The starting design was a 76-residue, four-helix minibinder modeled against a type I protein arginine methyltransferase from green plants, with its third and fourth helices supplying most of the interface. All structures and outcomes here were computed rather than measured, so every effect on binding is a prediction.

Target sequence: MLEDHKRTGAYFQAVMSNRRQFLNKVVLDVGTGSGILSIFAAKAGAKKVYAVEATDMAQHARKLVAHNKLENVIEVIQGTIETIDLPEKVDIIISEWMGYFLLRESMLDSVLVARDKFLKPGGALYPSHANMSEQC

Starting binder: ESLREFALRAKRGEASVEEILEFFREVGQEELADFFRENYEFLREEYGEEEAERIIGNMFFSLAMFAIMLYEAENQ

Binder L3, F23, F24, L32, L63 and A67 gathered around target F12. Helix 3 ran from target I36 and K43 to the helix bearing H60, K63 and L64, while helix 4 reached the target loops around E96 and P127. Each mutant was made from the running best, initially this design, and compared with it.

The mutant R4M/L43F/M59T was strongly disfavored by the calculation. Binder M4 gained a contact with target L102, and F43 stayed on target L64. M59 had packed against target S34 and I36; threonine kept the I36 contact and hydrogen-bonded to S34. Its shorter side chain may have filled the site less well, but the contacts did not clearly explain so large a penalty.

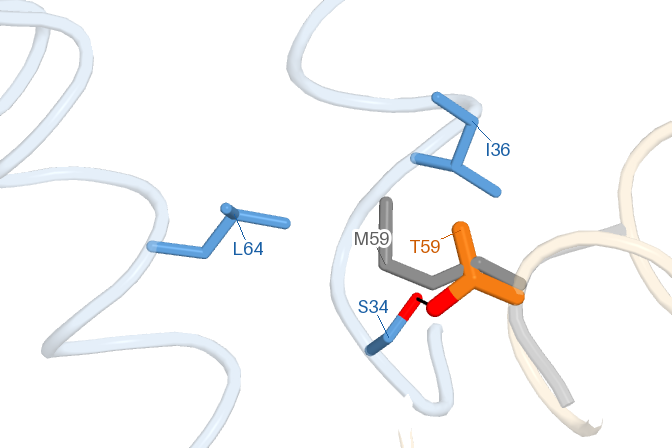
Binder M59T near target S34, I36 and L64, with the old side chain gray, the new one orange and target residues blue. Only one of the repeated predictions is pictured each time, with dashes for its possible hydrogen bonds; only those that persist from model to model count as bonds in the text.

E1D/I55V/Y71E was predicted to be tolerated, without improving on the start. Binder Y71 had covered target A10, Y11 and A14, whereas glutamate reached only Y11, suggesting that the ring was dispensable. V55 touched target M57 as well as H60, and D1 made no lasting contact.

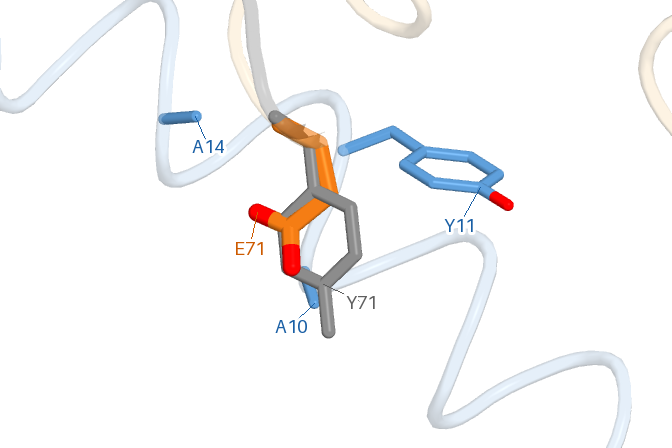
Binder Y71E beside target A10, Y11 and A14.

With L32A/Y71F/E74R, the calculation showed little change. Binder F71 preserved the packing of tyrosine without its hydroxyl. A32 no longer reached target F12, and R74 rested on target A14 in place of the glutamate's hydrogen bond to N18. Neither lost contact appeared essential in this combination.

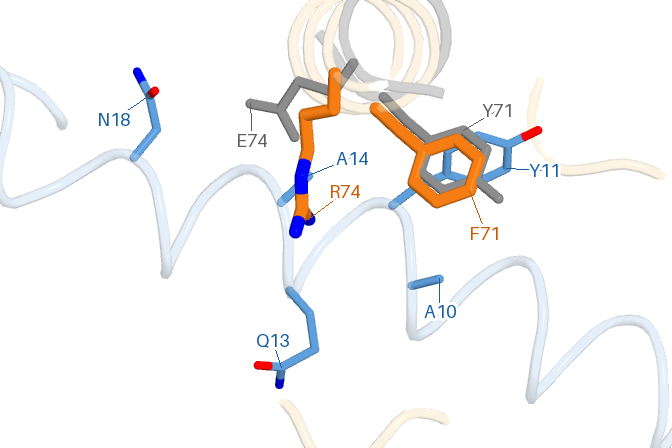
Binder Y71F and E74R with target A10, Y11, Q13, A14 and N18.

Combining Q29R, M65L and L70M was predicted to be neutral. Binder R29 exchanged packing on target F12 for a hydrogen bond to Q13. The other swaps kept hydrophobic side chains of similar size: L65 remained on target G99, and M70 retained target V15, N18 and Y126 while losing A14.

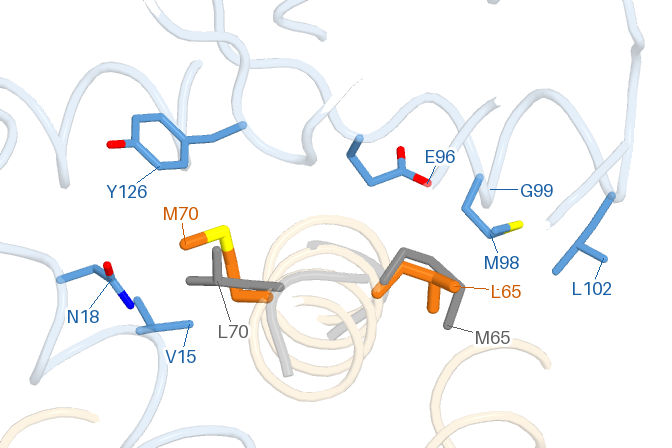
Binder L70M and M65L near target V15, N18, G99 and Y126.

F42R/E46Q/R54N was predicted to be severely damaging. Binder F42 had lain across target K63, L64 and H67, but arginine kept only H67. Neutral Q46 lost the salt bridge to target K63, and binder Y47 came away from target H60. Position 54 was marginal before and after. Removing both a hydrophobic ring and a countercharge beside the target lysine probably loosened this end of helix 3.

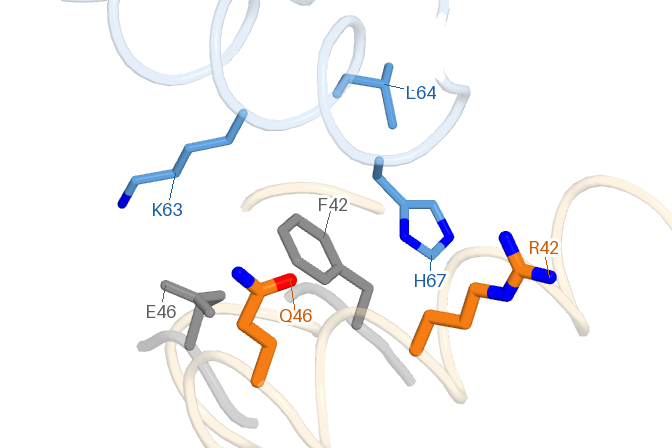
Binder F42R and E46Q facing target K63, L64 and H67.

The calculation neither favored nor disfavored E1L/F60I/M69F. Binder positions 1 and 60 had little contact with either side chain. F69 kept the methionine's packing on target M98 and P127, gave up E96 and W97, and gained packing and a backbone hydrogen bond at N131, possibly an even exchange.

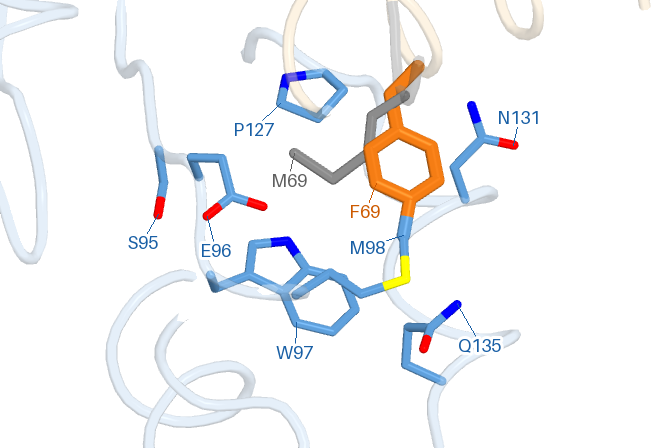
Binder M69F among target E96, W97, M98, P127 and N131.

F23L/E38D/M69R was favored by the calculation and became the running best. Binder R69 still packed on target M98 and P127 but also hydrogen-bonded to the backbone of S95. Arginine plausibly suited this loop by offering a long aliphatic stem and a donor at its tip. D38 formed a hydrogen bond to target H67, which glutamate had only grazed, while L23 kept target T8 and released F12. Either new bond could have contributed; no swap was tested alone.

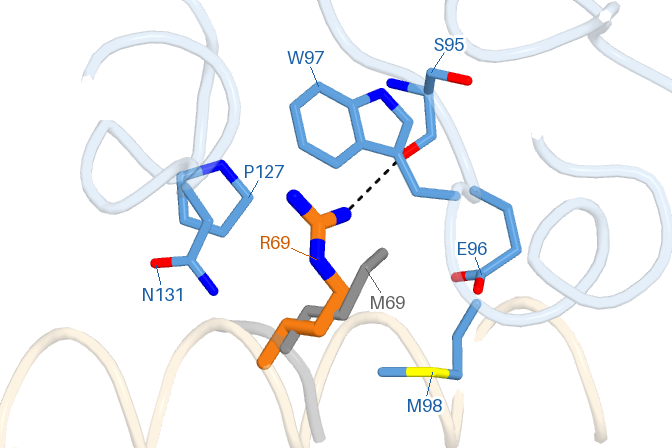
Binder M69R near target S95, E96, M98 and P127.

The swaps F35D, M65V and F66V were together predicted to be damaging. Binder D35 formed a salt bridge with target K43 but abandoned the ring's packing on I36 and I39. V66 kept target L37, Y126 and P127 yet lost V15, and V65 touched target G99. The new charge pair apparently could not repay the loss of hydrophobic bulk.

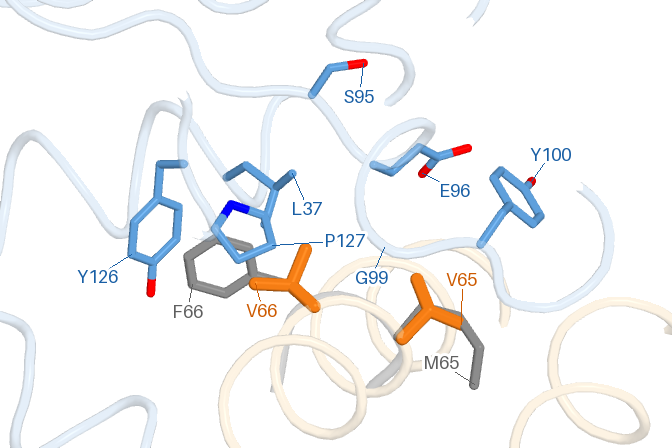
Binder F66V and M65V with target L37, G99, Y126 and P127.

For N39A/F66Y/E74K, the prediction was heavy damage, and the binder adopted a different pose. Binder A39 lost the hydrogen bond to target N68, and K74 the one to target N18. Y66 lay against target F12, Q13 and M16, away from the phenylalanine's site between V15, L37, Y126 and P127. That largely nonpolar pocket may have accommodated a hydroxyl poorly, although the lost bonds offered another explanation.

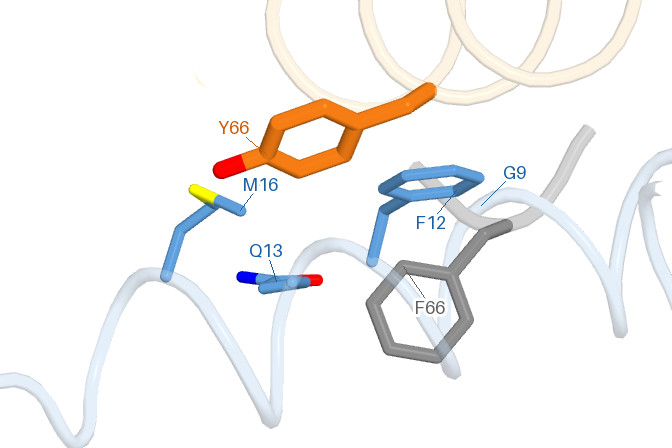
Binder F66Y near target G9, F12, Q13 and M16, with the old binder laid onto the new pose.

The calculation strongly disfavored L32R/M65Y/I68V, which also changed the pose. Binder L32 had packed on target F12 and M16. Arginine left F12, touched F40 and hydrogen-bonded to the M16 backbone, but lay close to the like-charged target R19. Y65 found no stable partner, and V68 lost target Y11. Since alanine had been tolerated at binder position 32, any harm there more likely came from added charge or bulk than from losing leucine.

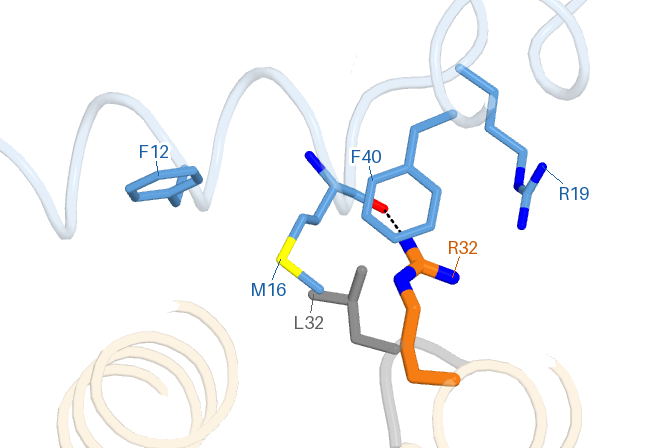
Binder L32R beside target F12, M16, R19 and F40.

L23A/E51Y/A67V was disfavored by the calculation. Binder A23 touched target L2 instead of T8, Y51 packed on and hydrogen-bonded to target H60, and V67 added target V15 to Y11 and F12. Elsewhere, the salt bridge from binder E31 to target R19 disappeared. A branched side chain at 67 may have crowded the helices despite its extra contact.

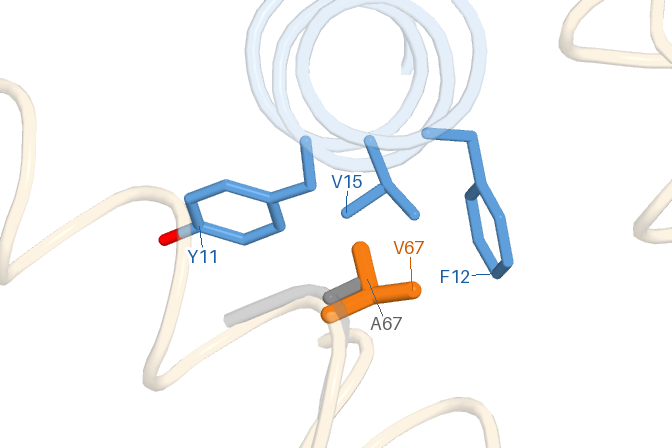
Binder A67V against target Y11, F12 and V15.

No appreciable change was predicted for V27S/Q29F/L70Y. Binder S27 largely withdrew from target H5, T8 and G9, while F29 spread over target G9, F12, Q13 and M16 but could not hydrogen-bond to Q13. Y70 kept most of the leucine's packing and bonded to target Q21, as binder E74 lost its bond to target N18. Gains and losses seemed to balance.

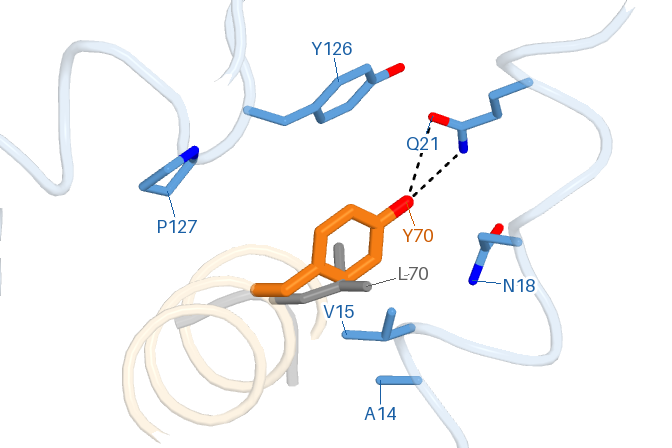
Binder L70Y with target A14, V15, N18, Q21 and Y126.

The mutant E26W/E46D/Y47L was predicted to be tolerated, with no gain. Binder W26 still packed on target H5 and made a backbone hydrogen bond with it. D46 preserved the salt bridge to target K63, and L47 stayed on target H60 without the tyrosine's hydrogen bond. Keeping the charge and the packing apparently sufficed.

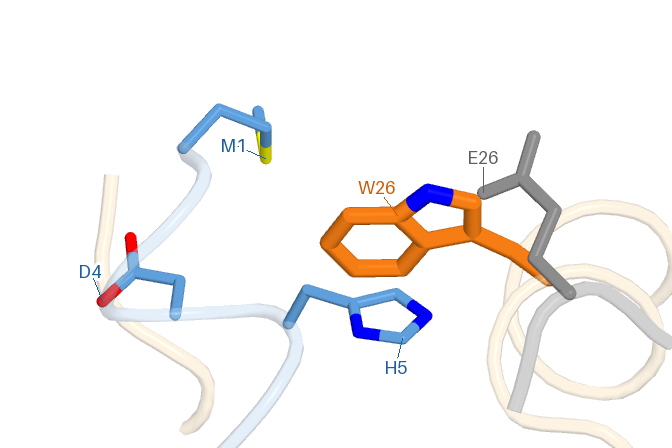
Binder E26W next to target M1, D4 and H5.

F35L/L63D/A67M was predicted to be highly damaging, and the complex could not be placed with confidence. New contacts were therefore unknown. Binder F35 had covered target I36, I39 and K43, while L63 and A67 had both met target F12. A carboxylate and a much longer side chain at that hydrophobic center were plausible causes, as was the loss of the ring at 35.

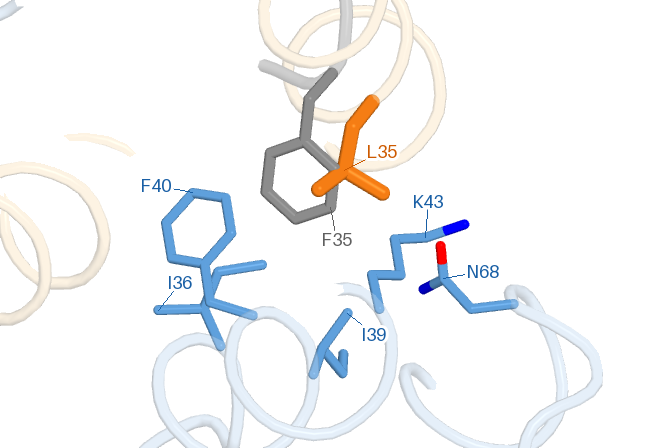
Binder F35L with target I36, I39, F40, K43 and N68.

The calculation disfavored Q29N/E46V/R69I. Binder N29 lost the hydrogen bond to target Q13, and V46 lost the salt bridge to target K63. I69 retained only target P127, giving up M98 and the S95 backbone. Each replacement was shorter, and the loss of polar partners probably contributed to the decline.

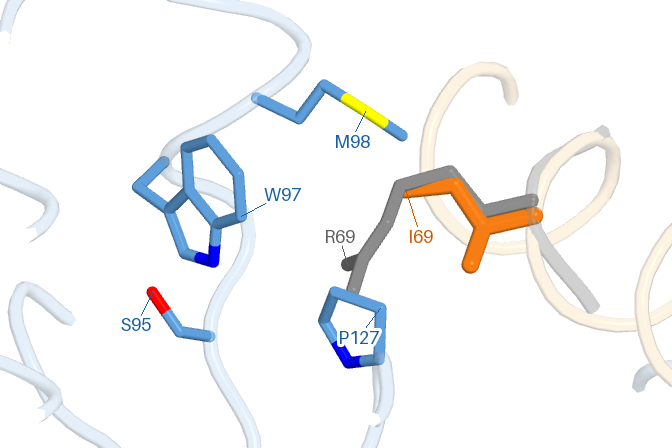
Binder R69I near target S95, W97, M98 and P127.

Introducing F24V, D38E and L63K was predicted to be damaging. Binder V24 and K63 both lost target F12, the lysine packing on F40 instead, and restoring glutamate at 38 removed the hydrogen bond to target H67. As with aspartate, a charge at binder position 63 may have been ill-suited to its hydrophobic surroundings.

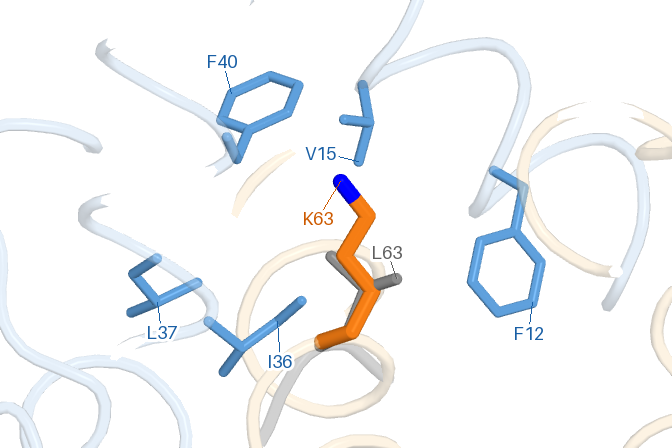
Binder L63K among target F12, V15, I36, L37 and F40.

I55V/N58L/S62K was predicted to be advantageous and became the running best. Binder S62 had touched only target E96. Lysine also packed along target I36 and L37 and hydrogen-bonded to the backbone of G31 and T32, where the nearby acid may have helped accommodate its charge. V55 and L58 only brushed the target, and binder E51 replaced Y47 as the hydrogen-bonding partner of target H60. The lysine was the likeliest contributor, though it was never isolated.

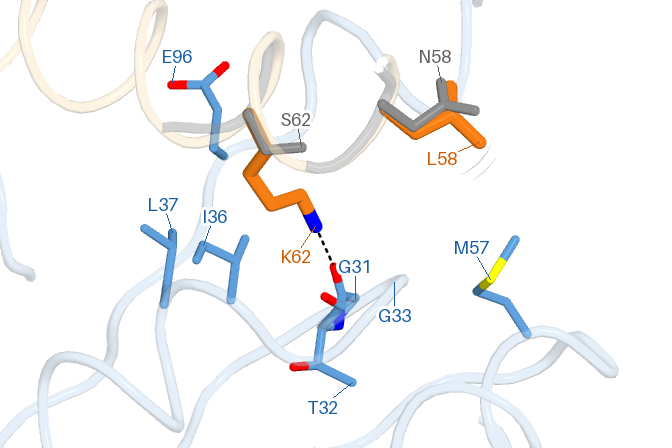
Binder S62K and N58L with target G31, T32, I36, L37, M57 and E96.

F36A/Y47F/E51Q was strongly disfavored by the calculation. Binder A36 no longer reached target I36, and Q51 lost the hydrogen bond to target H60, although F47 packed on target H60 and K63. Leucine had been tolerated at 47, so the missing hydroxyl seemed a less likely cause than the lost ring at 36 or acid at 51.

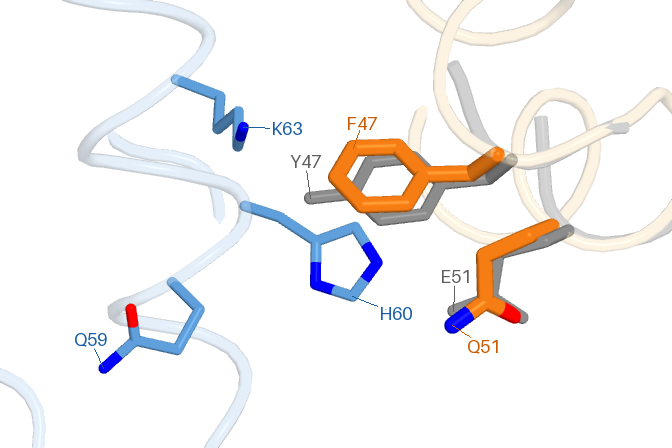
Binder Y47F and E51Q beside target Q59, H60 and K63.

The best design overall carried F23L, E38D, M69R, I55V, N58L and S62K. The calculation strongly favored it over the start and placed its interface with confidence.

Final binder: ESLREFALRAKRGEASVEEILELFREVGQEELADFFRDNYEFLREEYGEEEAERVIGLMFFKLAMFAIRLYEAENQ

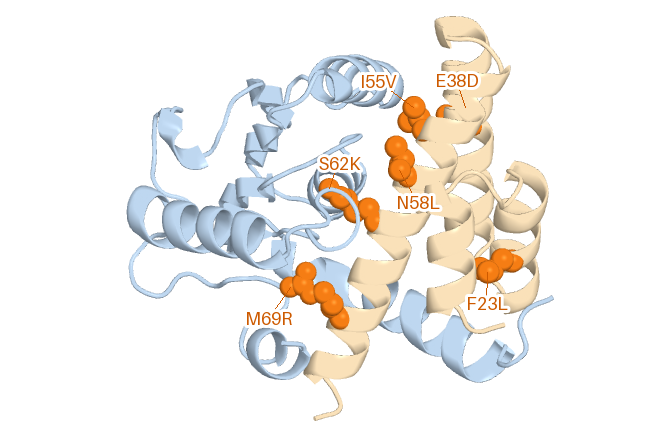
The final complex, with the target pale blue, the binder pale orange and side chains that differ from the start as orange spheres.

Bearing in mind that swaps were always tested in groups, the predictions favored a hydrophobic center with well-placed polar anchors. Around target F12, this meant binder F24, L63 and a small A67. Phenylalanine was preferred at binder positions 35 and 36 against target I36, at 42 against target L64, and at 66 between target V15, L37, Y126 and P127. Long basic side chains were favored at binder positions 62 and 69, reaching the target backbone at G31, T32 and S95; in the final model, R69 also formed a salt bridge with target E96. Along helix 3, the predictions favored binder D38 for target H67, N39 for target N68 and an acid at 46 for target K63, with binder E51 on helix 4 meeting target H60.

Binder positions 26, 27, 70 and 71 accepted varied side chains. The predictions argued against charge at binder position 63, enlarging 67, removing the interface phenylalanines at 35, 36, 42 or 66, and placing arginine at 32 beside target R19.